# Side-chain substitutions in a nanobody directed at a bacterial response regulator domain

The target is a bacterial protein containing a response regulatory domain, and the sequence used here may represent only that domain. The binder is a nanobody (VHH) of 112 residues, numbered sequentially along its chain.

Target sequence: MDKAILCVDDEKSILDSLKGQLKRNLGHDFIIEQAEDAKEAMEVLEELMLEQDIQVVVIVSDWLMPDIKGDEFLTEVHARWPGIKKILLTGHANVDAVQRLTNNDSLYAMLQKPWQEDELINTIQSGL

Starting nanobody: EVQLVESGGGLVQAGGSLRLSCVASGINIENLVTAWYRQPPGNERDWVATIVSVVTLYADSVKGRFTVSRDNAKNTLYLQMNSLEPEDTATYYCWDNVNQIWGQGTLVTVSS

Modelled complex:
Amino acid sequence: MDKAILCVDDEKSILDSLKGQLKRNLGHDFIIEQAEDAKEAMEVLEELMLEQDIQVVVIVSDWLMPDIKGDEFLTEVHARWPGIKKILLTGHANVDAVQRLTNNDSLYAMLQKPWQEDELINTIQSGL
Amino acid sequence: EVQLVESGGGLVQAGGSLRLSCVASGINIENLVTAWYRQPPGNERDWVATIVSVVTLYADSVKGRFTVSRDNAKNTLYLQMNSLEPEDTATYYCWDNVNQIWGQGTLVTVSS
């Protein structure tokens, strides 16, 4: 069964950086997918996991998105696919969002922007 | 193998302070969700505090009195407990969400 990592962020430069870092380090073993908002992310998850039998093992998602907050998105993903490790990537800490995600065990890890490449890779590998 | 080892528990009078430590081995805890829980005698485990990255969270009952922190160089969590009350009497556990692993626990007894 093929495995994938999904990156979700409304800023293309962030997605390009994440995808580049992940492909360089993990692209041999994992498909690296991306989405620009929560709606697209859900469509990608459904396509990969329900249509193509590809297991999404990790999501790296921004908290601030145009239509829905990342903690709301990650909570929805957790309700549907609790086995996916969920990483929050954020430019500023939001205590209430972190509280909500940790209260229902939705959150695996959190990284702050800007991040170091090895920090991202080590965090993801801890969950694999 | 991943291990968590708590220490620092003991007997203390009300109003006193203790610092608990949890040394992790086999995993780097710097960016992971990690937490302190406590189990009062005859009761269920209750959440005490969580640290993830730079964010710290506390149960209302300990807010302002307890401080969770992490020393990344030592891969160690700390719980600084001040203004202790008899109700804080419990076995304290550190917990690693990644591996769903508990430490062995350290007993804190607060006497009046």
């Amino acid at each position: 069964m093929d495995k994938a990592i999904l990156c979700v962020d409304d800023e293309k430069s962030i997605l390009d950086s994440l995808k580049g870092q992940l492909k360089r380090n993990l692209g041999h073993d994992f498909i690296i997918e991306q989405a620009e908002d929560a709606k697209e992310a859900m469509e990608v998850l459904e396509e990969l996991m329900l249509e193509q039998d590809i297991q999404v093992v990790v999501i790296v998602s921004d908290w601030l998105m145009p239509d829905i907050k990342g903690d709301e998105f990650l909570t929805e993903v957790h309700a549907r696919w609790p086995g996916i490790k969920k990483i929050l990537l954020t430019g500023h800490a939001n205590v209430d969002a972190v509280q909500r995600l940790t209260n229902n065990d939705s959150l695996y890890a959190m990284l702050q922007k800007p991040w170091q490449e090895d920090e991202l890779i080590n965090t993801i590998q801890s969950g694999l | 193998e991943v291990q968590l080892v708590e220490s620092g528990g003991g007997l203390v009078q009300a109003g006193g302070s203790l610092r608990l430590s949890c040394v992790a081995s086999g995993i780097n805890i710097e960016n992971l969700v990690t937490a302190w829980y406590r189990q009062p005698p005859g009761n269920e485990r209750d959440w005490v505090a969580t640290i993830v990255s730079v964010v710290t969270l506390y149960a209302d009952s300990v807010k302002g009195r307890f401080t969770v922190s992490r020393d990344n160089a030592k891969n160690t969590l700390y719980l600084q407990m001040n203004s202790l009350e008899p109700e804080d009497t419990a076995t304290y556990y550190c917990w690693d969400n990644v591996n769903q692993i508990w430490g062995q626990g350290t007993l804190v007894t607060v006497s009046s």

The site combines a strand and adjoining loop, from Leu107 to Gln112 of the target, with flanking helices that bear Val95, Val98 and Thr102 on one side and Glu119 on the other. In the starting design, the nanobody's Asn31 and Val33 form backbone hydrogen bonds with the target's Met110 and Tyr108, respectively. All structures are modelled, and every statement about binding is a prediction from those models rather than a measurement. Each trial makes two substitutions in the nanobody and is compared with the best design so far.

## Trial 1

Leu32 to His in CDR1, together with Gln100 to Glu in CDR3, is predicted to weaken binding. Leu32 originally rests against the target's Tyr108, while Gln100 has no consistent partner. The variant cannot be placed with confidence, so its contacts are unknown, but a polar imidazole may suit the tyrosine less well than leucine does. The starting design stands.

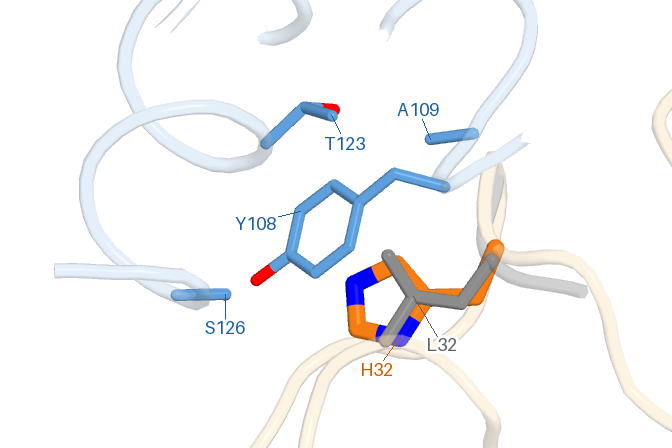
Leu32 to His near the target's Tyr108, with the old side chain in gray, the new one in orange and target residues in blue. Dashes in these pictures mark polar contacts in a single prediction; a bond that most other predictions lack is treated as absent in the text.

## Trial 2

Val52 to Phe and Val54 to His, both in CDR2, are predicted to be deleterious and are set aside. Val52 lies against the target's Ala109 and Met110, and Val54 against its Gln112. No reliable pose emerges with the replacements, perhaps because rings do not fit where compact valines meet the strand.

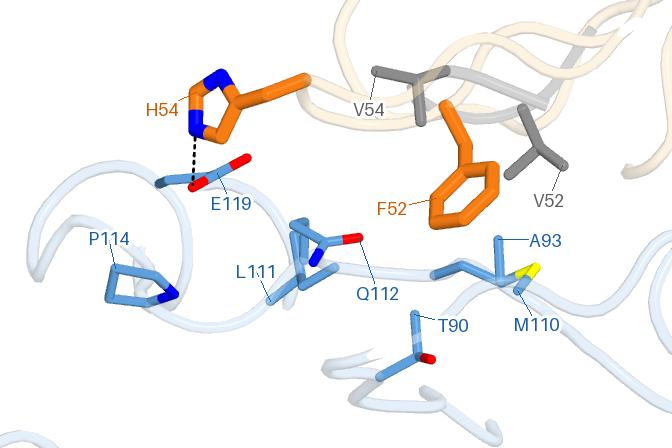
Val52 to Phe and Val54 to His beside the target's Met110, Leu111 and Gln112.

## Trial 3

Combining Val33 to Ile with Trp95 to Phe is predicted to weaken binding greatly, and neither is kept. Val33 touches the target's Thr102 and Leu107 while pairing with the Tyr108 backbone, so an extra carbon could crowd it. Trp95 makes no stable target contact but might support the nanobody's loops. The uncertain model cannot separate these explanations.

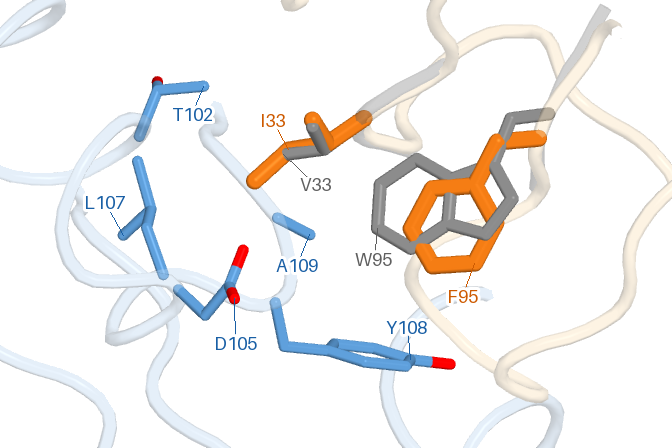
Val33 to Ile and Trp95 to Phe, shown with the target's Thr102, Leu107 and Tyr108.

## Trial 4

Glu30 to Gln with Val98 to Ala is predicted to strengthen binding. Glu30 has no regular partner, whereas Gln30 hydrogen-bonds to the target's Glu119; an amide can donate to a carboxylate that glutamate would repel. The nanobody's Ala98 retains the valine's contact with the target's Tyr108. Either change could contribute, and both enter the best design so far.

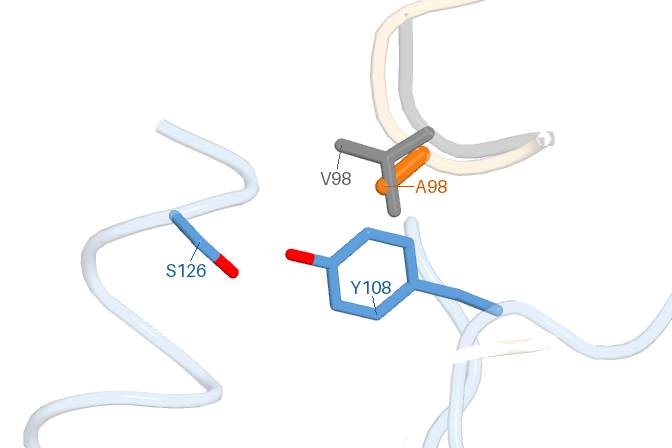
Val98 to Ala in the nanobody, beside the target's Tyr108 and Ser126.

## Trial 5

Ile27 to Met and Leu32 to Asn are predicted to be strongly deleterious. Beforehand, Ile27 meets the target's Ser126 and Leu32 its Tyr108; afterwards, the binding mode is unresolved. Asparagine offers the ring little nonpolar surface, although the more flexible methionine may also matter. The pair is dropped.

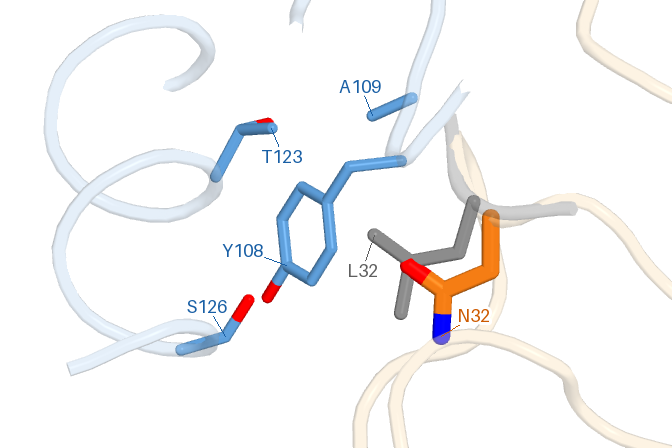
Leu32 to Asn among the target's Tyr108, Ala109, Thr123 and Ser126.

## Trial 6

Leu32 to Ile with Asn97 to Lys is predicted to be beneficial. Isoleucine preserves the hydrophobic contact with the target's Tyr108. Asn97 by now only grazes the target's Asp105 and Leu107, whereas Lys97 lies against both and against Tyr108, forming a salt bridge with Asp105 and a hydrogen bond to its backbone. The nanobody's Leu57 also gains contact with the target's Val98. Charge pairing is a plausible, though unisolated, source of the gain, and both substitutions are carried forward.

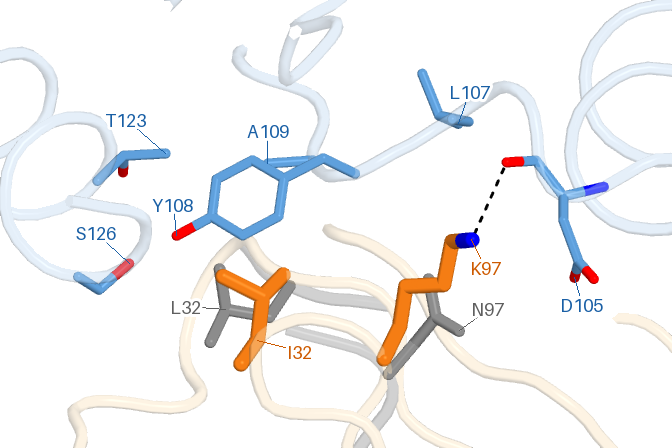
Asn97 to Lys and Leu32 to Ile with the target's Asp105, Leu107 and Tyr108.

## Trial 7

Val52 to Trp and Ser53 to Met are predicted to weaken binding severely and are not retained. Val52 sits against the target's Leu107, Ala109 and Met110, with Ser53 also touching Met110. The enlarged loop has no trustworthy placement. As with phenylalanine earlier, an aromatic ring may be too bulky for position 52.

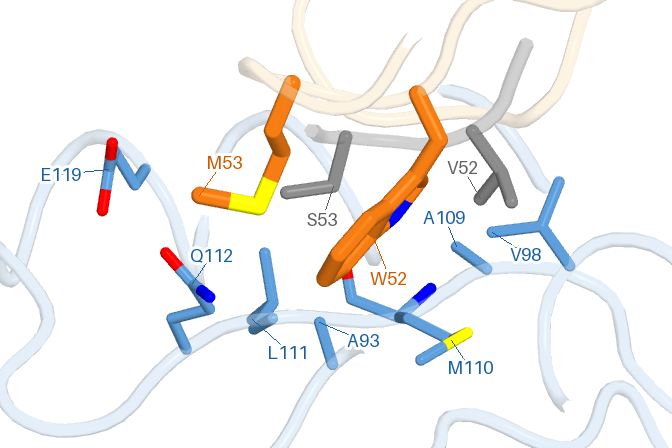
Val52 to Trp and Ser53 to Met near the target's Ala109, Met110 and Leu111.

## Trial 8

Ile32 to Asp, paired with Val54 to Ala, is predicted to be highly deleterious. Aspartate would put a charge where isoleucine covers the target's Tyr108, and alanine would offer less surface to its Gln112. Both explanations are inferences, since the variant's position is uncertain. The best design so far is unchanged.

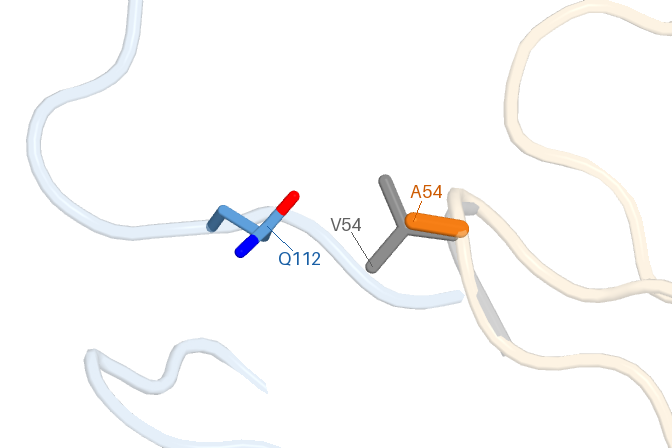
Val54 to Ala beside the target's Gln112, with the variant laid onto the earlier design's pose.

## Trial 9

With Ile32 to Tyr and Ala98 to Val, binding is predicted to weaken sharply, and the pair is discarded. Both original residues touch the target's Tyr108, and the variant finds no convincing pose. Valine at 98 is accommodated in the starting design, which casts more suspicion on the new tyrosine, or on enlarging both residues at once.

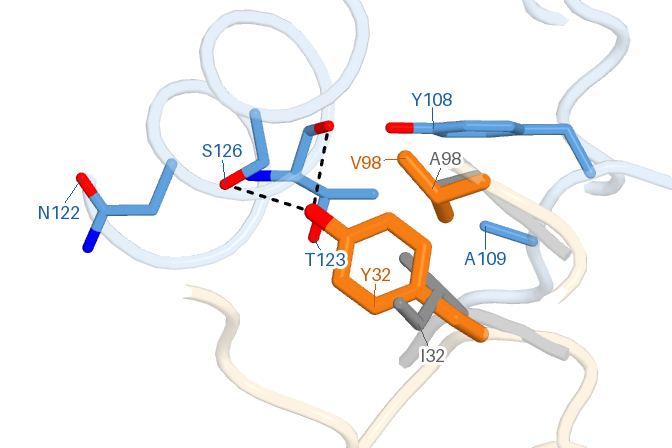
Ile32 to Tyr and Ala98 to Val around the target's Tyr108, Thr123 and Ser126.

## Trial 10

Ile27 to Val and Asn31 to Ile are predicted to weaken binding substantially. Besides pairing with the target's Met110 backbone, Asn31 touches its Leu111 and hydrogen-bonds to its Glu119. An isoleucine side chain cannot donate such a bond, and the shorter Val27 might fall short of the target's Ser126. No dependable complex is obtained, and both are left behind.

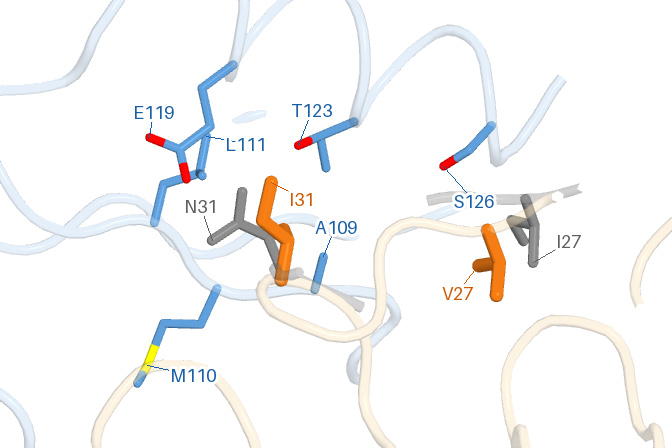
Asn31 to Ile and Ile27 to Val with the target's Met110, Glu119 and Ser126.

## Trial 11

Thr50 to His with Leu57 to Arg is predicted to be markedly deleterious and is not adopted. Thr50 only brushes the target's Thr102, while Leu57 rests on the target helix at Val98 and Gln99. The new contacts cannot be established, but a long, charged arginine seems a poor partner for that valine.

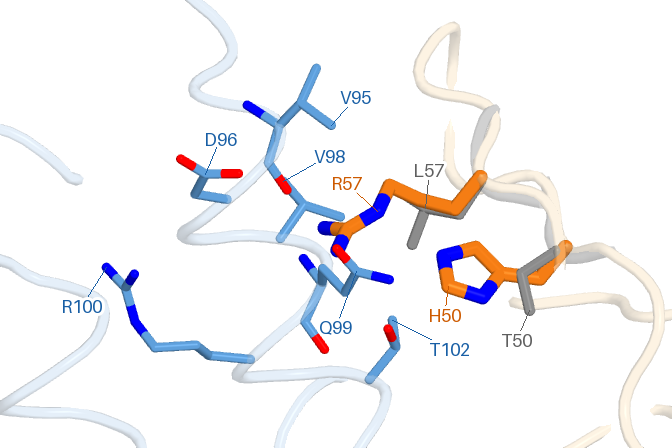
Leu57 to Arg and Thr50 to His, laid onto the earlier design's pose, near the target's Val98, Gln99 and Thr102.

## Trial 12

Ser53 to Gln and Ala98 to Leu are predicted to weaken binding. Gln53 stays against the target's Met110 and adds a hydrogen bond to its backbone. Leu98 leaves the target's Tyr108 for Thr123 and Gly127, and makes a backbone hydrogen bond to Lys85. The nanobody's Thr50, Val55 and Asn99 also gain contacts.

However, Ile32 loses the target's Tyr108, and Val52 loses its Ala109 and Met110. The larger side chains appear to trade central hydrophobic packing for less useful contacts, and neither is kept.

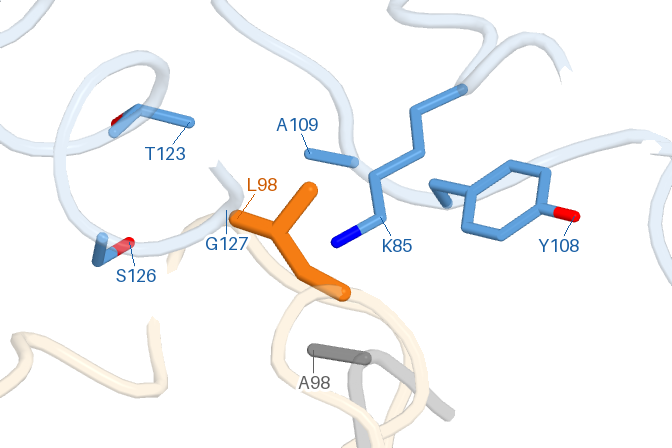
Ala98 to Leu with the target's Lys85, Tyr108, Thr123 and Gly127.

## Trial 13

Ser53 to Phe with Leu57 to Phe is predicted to weaken binding greatly, so the best design so far remains. Ser53 adjoins the target's Met110, and Leu57 its Val98 and Gln99. The variant yields no credible arrangement, suggesting that hydrophobicity alone is insufficient and that rigid rings may fit poorly here.

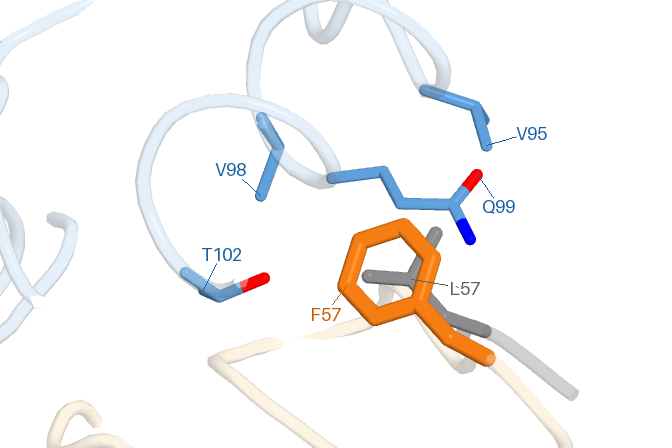
Leu57 to Phe beside the target's Val95, Val98, Gln99 and Thr102.

## Trial 14

Ile32 to Asp, this time with Ser53 to Ala, is predicted to be strongly deleterious and is set aside. The model leaves the pose in doubt. Alanine removes only a hydroxyl beside the target's Met110, so the aspartate shared with trial 8, replacing a nonpolar contact with the target's Tyr108, is the likelier cause.

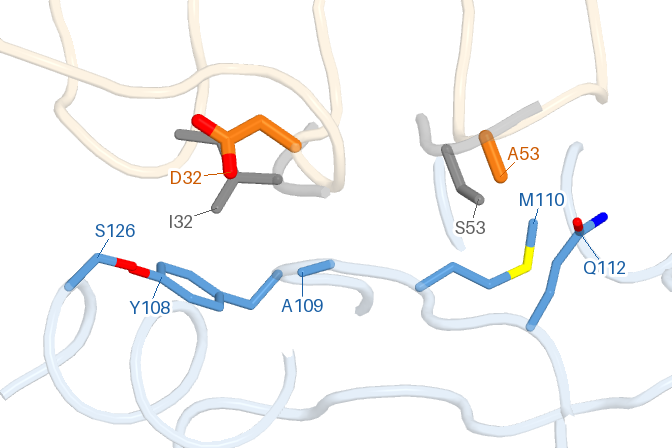
Ser53 to Ala and Ile32 to Asp near the target's Tyr108 and Met110.

## Trial 15

Ile32 to Thr and Lys97 to Arg are predicted to weaken binding considerably. Threonine keeps isoleucine's branching but presents less nonpolar surface to the target's Tyr108. Arginine keeps the charge, yet its broad guanidinium may not reproduce lysine's fit at the target's Asp105. Without a reliable pose the effects remain entangled, and both substitutions are dropped.

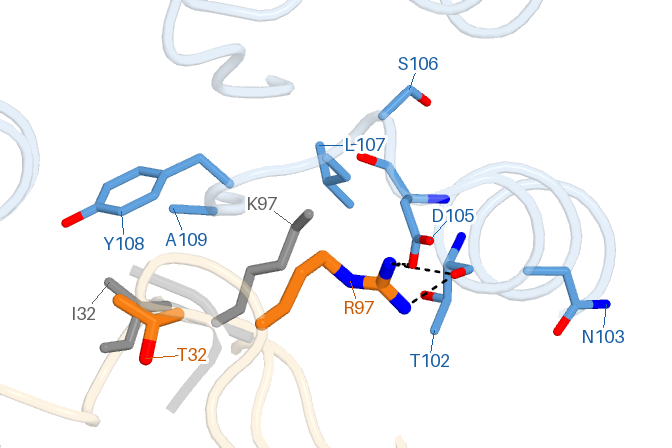
Lys97 to Arg and Ile32 to Thr with the target's Asp105, Leu107 and Tyr108.

## Trial 16

Asn31 to Gln with Leu57 to Val is predicted to be severely deleterious, and neither is retained. Glutamine could misplace the amide that bonds to the target's Glu119, while valine may not reach the target's Val98 and Gln99. The variant's placement is unresolved, but side-chain length may matter even when chemistry is conserved.

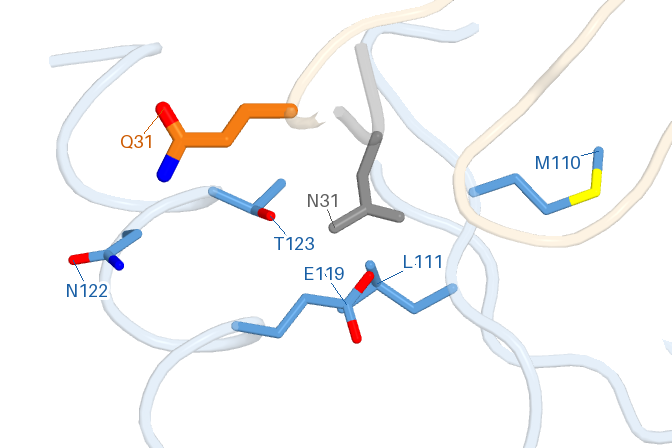
Asn31 to Gln among the target's Met110, Leu111, Glu119 and Thr123.

## Trial 17

Asn99 to Ser and Gln100 to Glu are predicted to strengthen binding greatly, and both are kept. Neither original residue has a lasting target contact, nor does Ser99. Glu100 only just reaches the target's Lys85, and the nanobody's Lys97 loses its packing against the target's Asp105 while keeping the salt bridge.

These contacts do not explain so large a gain, although attraction to Lys85 or a change in CDR3 conformation might contribute. Glu100 also appears in trial 1, so its effect there may be masked by His32 or may depend on the other substitutions.

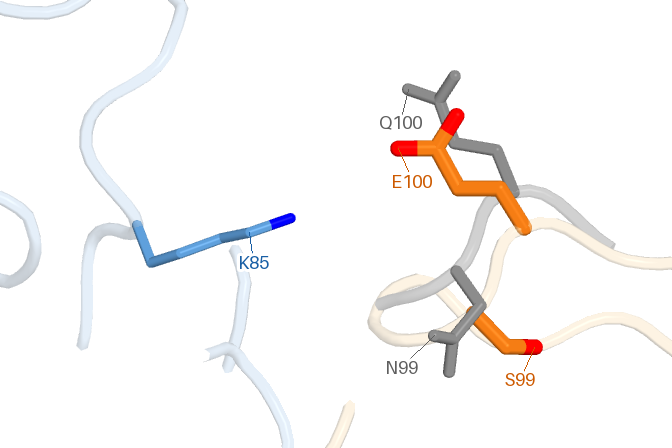
Asn99 to Ser and Gln100 to Glu, shown with the target's Lys85.

## The resulting design

The best design overall comes from trial 17. It carries Glu30 to Gln, Leu32 to Ile, Asn97 to Lys, Val98 to Ala, Asn99 to Ser and Gln100 to Glu. Its interface is modelled with confidence, and it is predicted to bind far more strongly than the starting nanobody.

Final nanobody: EVQLVESGGGLVQAGGSLRLSCVASGINIQNIVTAWYRQPPGNERDWVATIVSVVTLYADSVKGRFTVSRDNAKNTLYLQMNSLEPEDTATYYCWDKASEIWGQGTLVTVSS

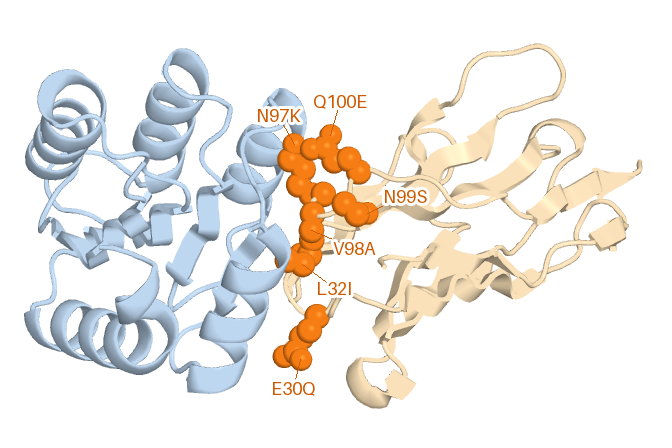
The whole final complex, with the target in pale blue, the binder in pale orange and side chains that differ from the start as orange spheres.

## What the predictions favor

The predictions favor a binder that pairs with the target's backbone through positions 31 and 33, at Met110 and Tyr108. Asparagine suits position 31, where it finally hydrogen-bonds to the target's Glu119 and Thr123. The target's Tyr108 is best met by an aliphatic residue at 32, valine at 33 and a small residue at 98, with lysine at 97 reaching the target's Asp105.

In CDR2, compact side chains at 52 to 55 cover the target surface around Met110, and Leu57 lies along the target helix at Val98, Gln99 and Thr102. Gln30, Ser99 and Glu100 accompany predicted gains, although none makes a firm contact in the final model.

The changes to avoid are polar, charged or aromatic residues at 32, bulky additions to CDR2, and replacement of Asn31 or Leu57. Because substitutions are always paired, these preferences remain inferences, with the most repeated support for keeping leucine or isoleucine against the target's Tyr108.